# Mutating a minibinder against a dinitrogenase iron-molybdenum cofactor protein

The target, a dinitrogenase iron-molybdenum cofactor protein or one domain of it: MMRKRIAIPTQGTAGLDDQVEEHFGRAKHYTLIDVEDGKIVKTEVLDVPYAEHDPGDLPNWLHSQAADAVLAWGMGPRAVEFFEGLGIEVVTGAAGPVRDVVAGYINGNLKTIEWVEPEGHGQGHGHHH

The starting binder, 79 residues long: METLREFFSRRGSQEAYNQALGIHRRLRRDGPEGVRALRRRTSRFALRRYRRTLRALIEFFREQGLEEYAEILERVFFQ

Here is the predicted structure of the unmutated complex.
Amino acid sequence: MMRKRIAIPTQGTAGLDDQVEEHFGRAKHYTLIDVEDGKIVKTEVLDVPYAEHDPGDLPNWLHSQAADAVLAWGMGPRAVEFFEGLGIEVVTGAAGPVRDVVAGYINGNLKTIEWVEPEGHGQGHGHHH
Amino acid sequence: METLREFFSRRGSQEAYNQALGIHRRLRRDGPEGVRALRRRTSRFALRRYRRTLRALIEFFREQGLEEYAEILERVFFQ
Repeated sequence: MMRKRIAIPTQGTAGLDDQVEEHFGRAKHYTLIDVEDGKIVKTEVLDVPYAEHDPGDLPNWLHSQAADAVLAWGMGPRAVEFFEGLGIEVVTGAAGPVRDVVAGYINGNLKTIEWVEPEGHGQGHGHHH
Repeated sequence: METLREFFSRRGSQEAYNQALGIHRRLRRDGPEGVRALRRRTSRFALRRYRRTLRALIEFFREQGLEEYAEILERVFFQ
């Protein structure tokens, strides 16, 4: 039976007790969670291995960690293309406590939050300002 | 005995090694279904990009005597 490994950018290193890092490209930590049969079976916190990175670097690194999905608050369309090209599912609208986001994902209740520009001149690029 | 990292350091990029590592980890974790699922999720264009890495990884497995893994990758990605 296949496990599903999900990756979440997090504000710190507290794992399931942490908060989603809403600034996807600036996250310094990822929490990786293995789910099997609707249960969390493993949790791991990793440091992002780059001080600065190009758009493909994070997706390629998460692929190397066998991530099957990434759950983030927001993500630009170029990053989405890189993840999906590597066979990693992208779920946007993930925010708040990691434990709650994971539970929502497991139960199929995590809904894509409509993309809302915080402010500035968003033009449907999927980029946050 | 040569590691996956050593093999790819002579032949390629960090990107290629990361791709190979991701495929290998899924194969070890889930067997053939792990890599079949990956193939289903990966776009046709991106699969062409994977093909060089996959060929190198198959070569690596054969050199290490891991024929079963090599055969799984052949069936899944090159049938």

The site spans two helical stretches of the target, one carrying N60, H63 and S64, the other F82, G85 and L86. Beside them lie the target's loop residues A66, A67, D68 and G87, and its strand residues R3 and R5. The binder lays helix 2 along the first stretch and the loop after it, while helix 3 faces the second.

Every structure and outcome here is a computed view of the interface, not a laboratory result. Each step is compared with the baseline, the best design up to that point.

## Step 1: A37P

Binder A37, in helix 3, only grazes target M2. Proline is predicted to make the design bind about as well as before, and the baseline stands. P37 has no steady partner, and binder R41 loses its salt bridge to target D68, which suggests that neither contact is essential.

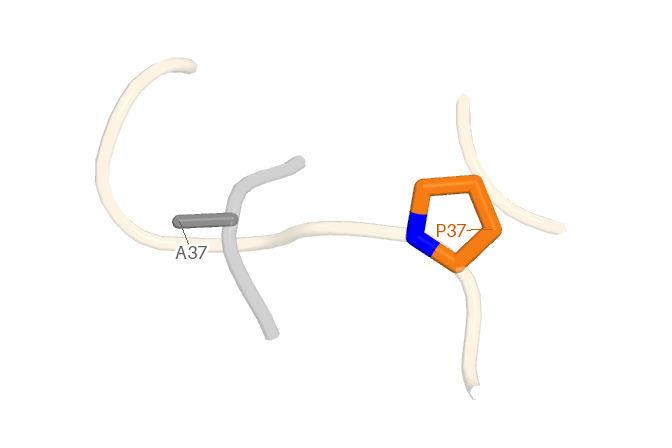
A37P, with the old binder laid onto the new pose, the old side chain gray and the new one orange; target residues, blue in close-ups, are too distant to appear here. Each close-up shows one of several predicted models, with close polar atoms joined by dashes; the text goes by what most predictions agree on, which may be fewer bonds.

## Step 2: L38F

Binder L38, in helix 3, lightly touches target H63, L86 and G87. With phenylalanine, predicted binding is greatly improved, and L38F enters the baseline. F38 rests against target H63, as binder Y50 now does too. The larger, flat ring probably fills space that leucine leaves open.

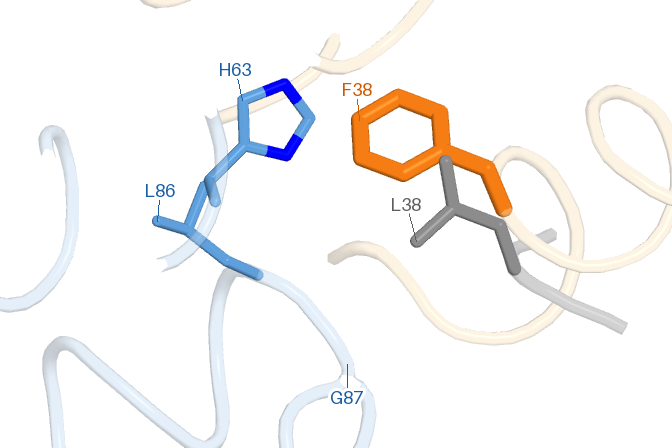
L38F beside target H63, L86 and G87.

## Step 3: R26A

Binder R26, in helix 2, hydrogen-bonds to the target backbone at H63 and A67 and to the H63 side chain, and lies against A66. Of the baseline and the alanine variant, the better predicted binder is the baseline, by far. The variant cannot be placed reliably on the target. A methyl group offers neither arginine's reach nor its hydrogen-bond donors, so an anchor is probably lost.

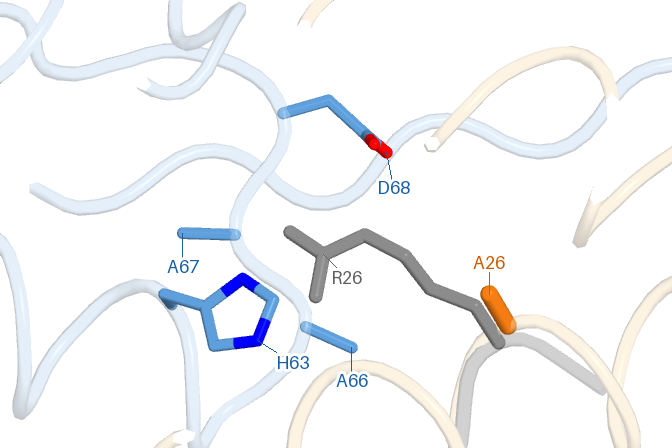
R26A laid onto the baseline pose, with target H63, A66, A67 and D68.

## Step 4: Q19E, R26P and Y50L

All three binder residues meet target H63: Q19 through a backbone hydrogen bond, R26 through its polar network, and Y50 through a hydrogen bond and packing that extends to target L86. Together the mutations sharply lower predicted affinity and are dropped. No dependable bound arrangement emerges. Proline removes the arginine and may distort helix 2, but its share cannot be separated from the others.

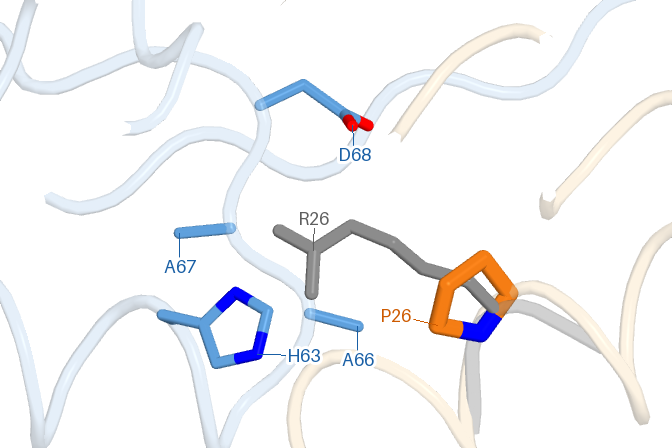
R26P laid onto the baseline pose, with target H63, A66, A67 and D68.

## Step 5: Q19Y

Binder Q19, in helix 2, makes a backbone hydrogen bond to target H63. The tyrosine variant performs better than the baseline in the prediction, and Q19Y is carried forward. Y19 keeps that bond and settles against target H63 and L86, while binder Y50 withdraws from both. Binder T42 and A46 engage target G85, and binder R26 regains a salt bridge to target D68. The ring plausibly helps by spanning the two target helices.

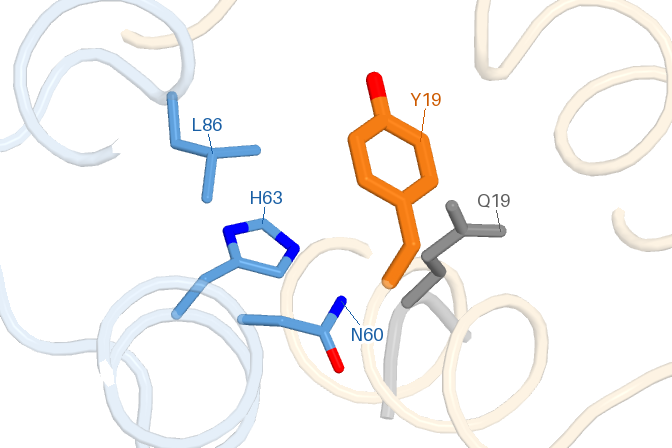
Q19Y with target N60, H63 and L86.

## Step 6: D30E

Binder D30, at the end of helix 2, leans on target M2. The predicted result of glutamate is a loss of binding relative to the baseline, so aspartate stays. E30 gives up that packing and merely brushes target R3. Since the charge is unchanged, side-chain length or shape is the likely cause.

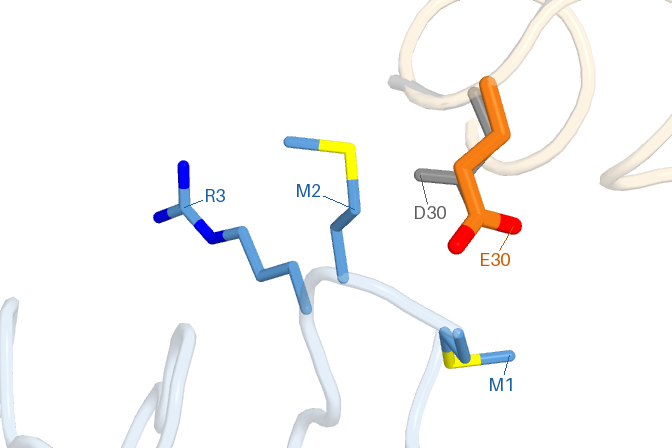
D30E near target M1, M2 and R3.

## Step 7: R29G

Binder R29, in helix 2, hydrogen-bonds to the backbone of target A66 and forms a salt bridge with target D68. Glycine is predicted to make the design bind much worse and is not kept. G29 holds no lasting contact. The missing polar interactions probably explain the drop, perhaps compounded by glycine's low helix propensity.

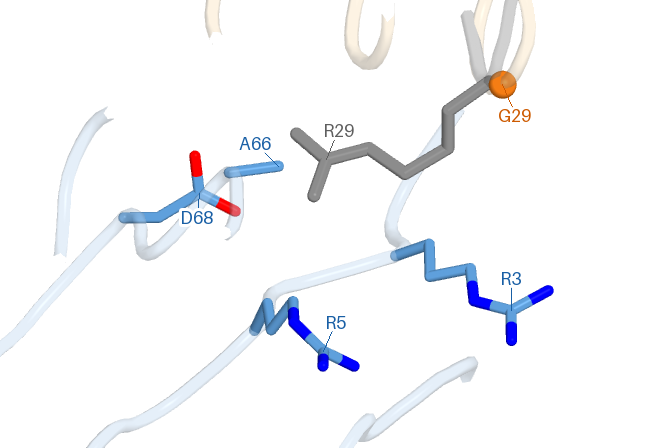
R29G with target R3, R5, A66 and D68.

## Step 8: F38K

Binder F38 lies against target H63. With lysine, modelled binding is impaired, and phenylalanine remains. K38 hydrogen-bonds to target H63 and the L86 backbone, but binder T42 and A46 let go of target G85, and binder R41 of target D68. The new polar bonds apparently do not repay the loss of the ring and these neighboring contacts.

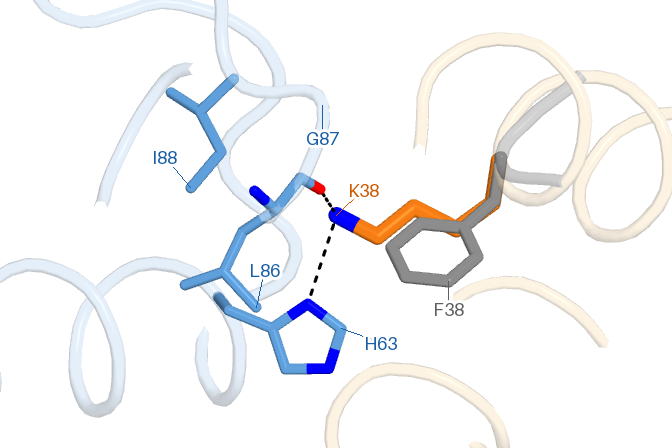
F38K among target H63, L86, G87 and I88.

## Step 9: Y19L

Binder Y19 covers target H63 and L86. Between the leucine variant and the baseline, the prediction strongly favors the baseline. L19 retains the backbone bond and packing at target H63 but no longer covers L86, and binder T42 and S43 lose hydrogen bonds to target G85. Hydrophobicity alone seems insufficient without tyrosine's reach and shape.

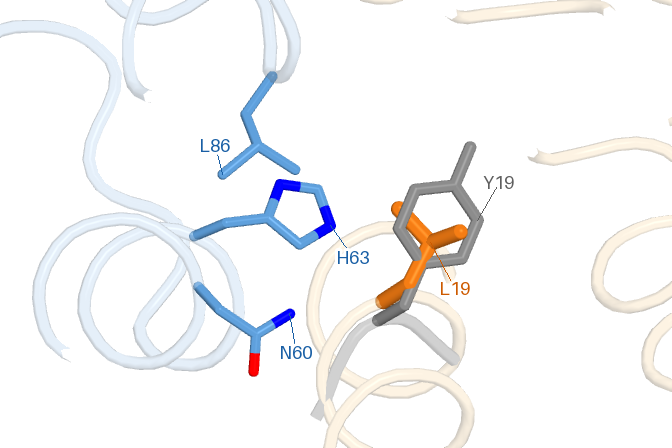
Y19L with target N60, H63 and L86.

## Step 10: E15G, R26Y and F38H

Binder E15 contacts target N60, binder R26 ties into target H63 and the A66 to D68 loop, and binder F38 meets target H63. The combined mutations lower computed affinity far below the baseline and are discarded. The complex has no trustworthy geometry to inspect. Losing R26 could suffice, given step 3, but no mutation is isolated here.

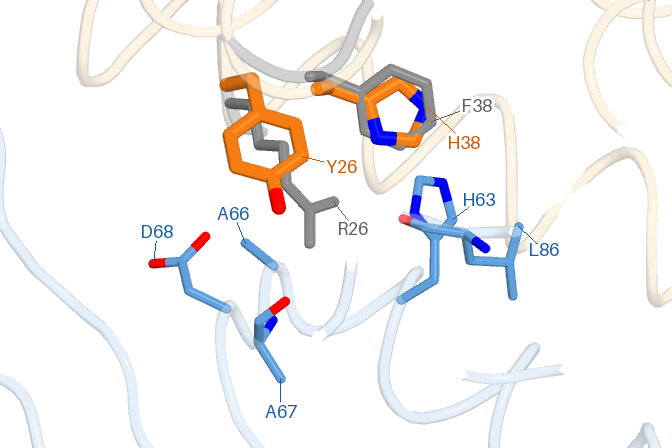
R26Y and F38H laid onto the baseline pose, with target H63, A66, A67, D68 and L86.

## Step 11: Y50F

Binder Y50, in helix 3, now only skims target N60 and L86. The phenylalanine variant is predicted to perform on par with the baseline, which is retained. F50 makes the same glancing contacts, so the hydroxyl appears to add little in this setting.

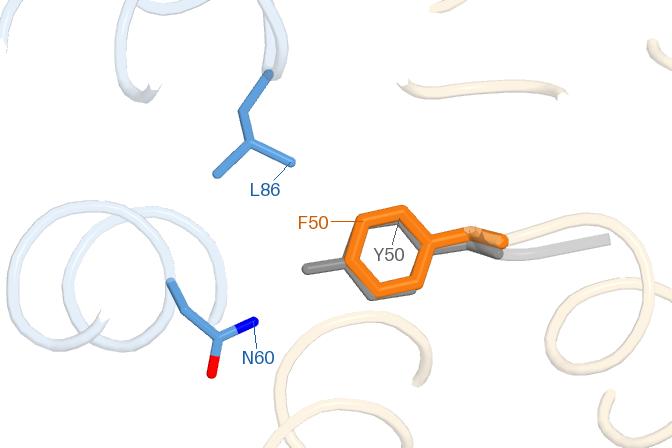
Binder mutation Y50F near target N60 and L86.

## Step 12: D30T

Binder D30 sits against target M2. Threonine brings a large predicted loss of binding, and the baseline is unchanged. T30 scarcely reaches target R3. Its neighbor, binder R29, leaves target A66 and D68 to pair with target D34, close to the like charges of target R3 and R5. Aspartate may help orient this arginine, and β-branched threonine may also suit the helix poorly.

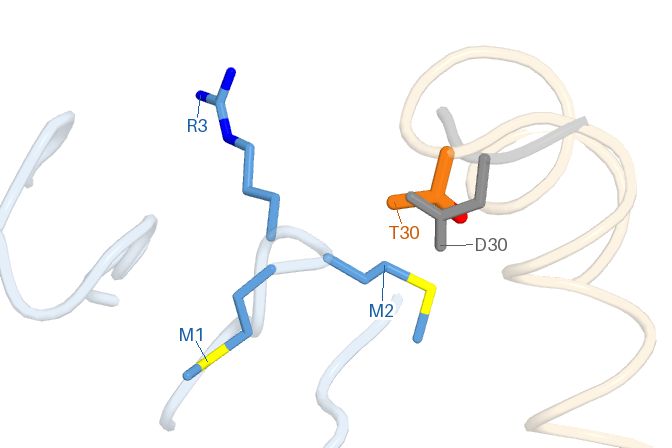
D30T near target M1, M2 and R3.

## Step 13: T42S

Binder T42, in helix 3, hydrogen-bonds to the backbone of target G85. Serine makes no appreciable difference to predicted binding and is not adopted. S42 loses the bond and sits loosely by target G85, L86 and G87, which implies that this bond alone contributes little.

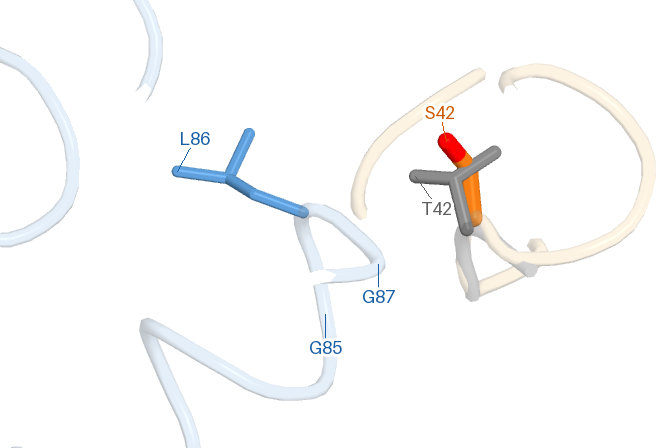
T42S beside target G85, L86 and G87.

## Step 14: Y50N

Binder Y50 has only marginal contact with target N60 and L86. With asparagine, predicted binding is preserved, and the baseline stays. N50 finds no stable partner, and binder Y19 and I23 lose their packing against target H63. The contacts do not explain why those losses are tolerated.

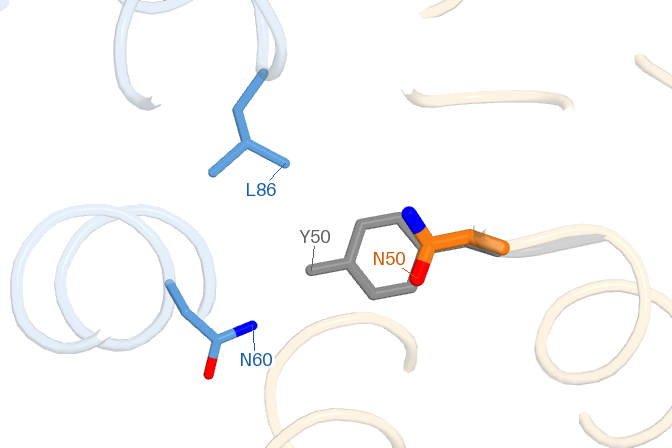
Binder mutation Y50N near target N60 and L86.

## Step 15: R29L

Binder R29 links the backbone of target A66 with the carboxylate of target D68. Of the leucine variant and the baseline, the baseline is expected to bind far better. L29 only grazes target R3 and A66. Leucine favors helices yet fares poorly, as glycine does, which points to arginine's charge and hydrogen bonds as the important features.

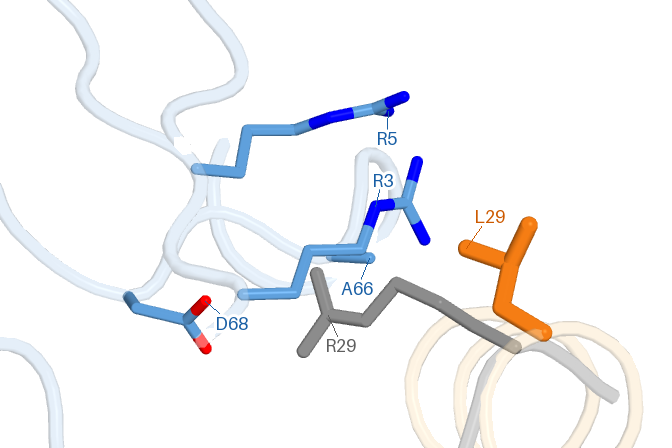
R29L with target R3, R5, A66 and D68.

## Step 16: N18R

Binder N18, in helix 2, hydrogen-bonds to target N60 and nestles against N60 and S64. Arginine greatly lowers predicted affinity and is set aside. R18 keeps the packing, adds target W61 and hydrogen-bonds to the target's own Y50. However, the bonds from binder positions 18 and 15 to target N60 disappear. The long side chain probably disturbs a close fit that its added contacts cannot replace.

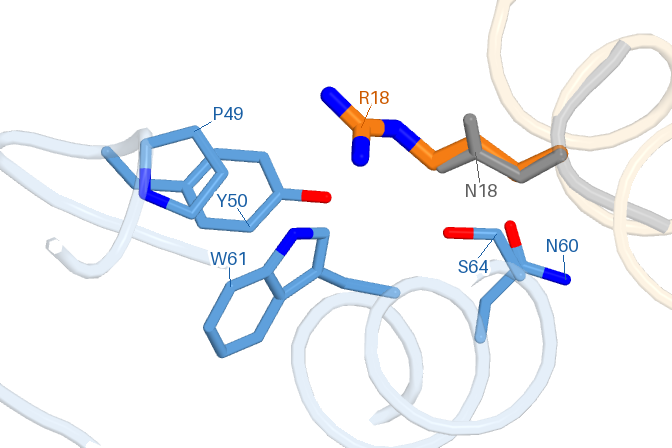
N18R with target P49, Y50, N60, W61 and S64.

## Step 17: M1P, E15M and R39L

Binder M1, in the terminal loop, and R39, in helix 3, have no steady target contact. Binder E15, in helix 2, lies against target N60 and makes a backbone hydrogen bond to it. The triple variant is predicted to outperform the baseline and replaces it.

M15 keeps the same contacts, while P1 and L39 remain unengaged. Binder F38 gains packing with target G87, binder T42 with target L86, and binder Y50 hydrogen-bonds to target N60. Meanwhile binder R41 loses its polar links, and binder Y19 its backbone bond. The interface may settle differently, but the contacts offer no clear cause, and no single mutation can take the credit.

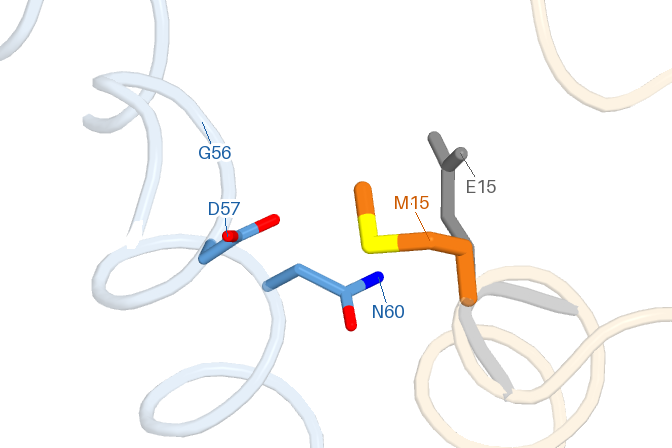
E15M with target G56, D57 and N60.

## The resulting design

The best design carries M1P, E15M, Q19Y, L38F and R39L. It is predicted to bind far better than the starting binder, and its interface is modelled with confidence.

Its sequence: PETLREFFSRRGSQMAYNYALGIHRRLRRDGPEGVRAFLRRTSRFALRRYRRTLRALIEFFREQGLEEYAEILERVFFQ

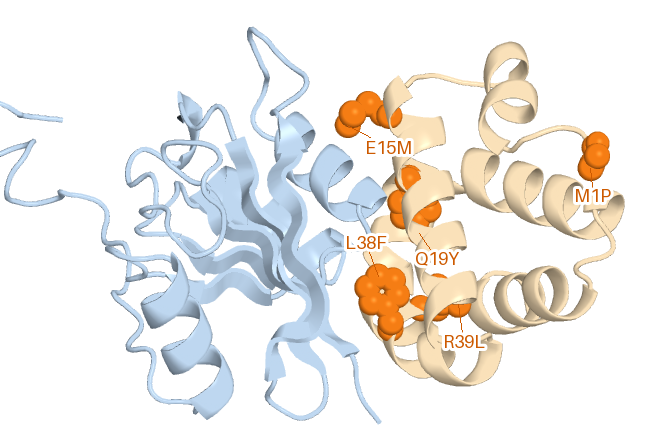
The final complex, with the target pale blue, the binder pale orange and the side chains that differ from the start as orange spheres.

## What the target asks of a binder

The predictions favor arginines at binder positions 26 and 29, where they reach the target backbone at H63, A66 and A67 and the charge of D68. They also favor aromatic rings around target H63 and L86, supplied by binder Y19 and F38. Short polar residues are preferred at either end: binder N18 against target N60 and S64, and binder D30 beside R29. Binder positions 37, 42 and 50 tolerate the single mutations tried.

The changes to avoid, on these predictions, are removing either arginine, trading the rings for leucine at binder position 19 or lysine at 38, putting arginine at 18, and lengthening or branching the side chain at 30. Extra hydrogen bonds or a longer reach do not appear to compensate when they disturb the surrounding fit.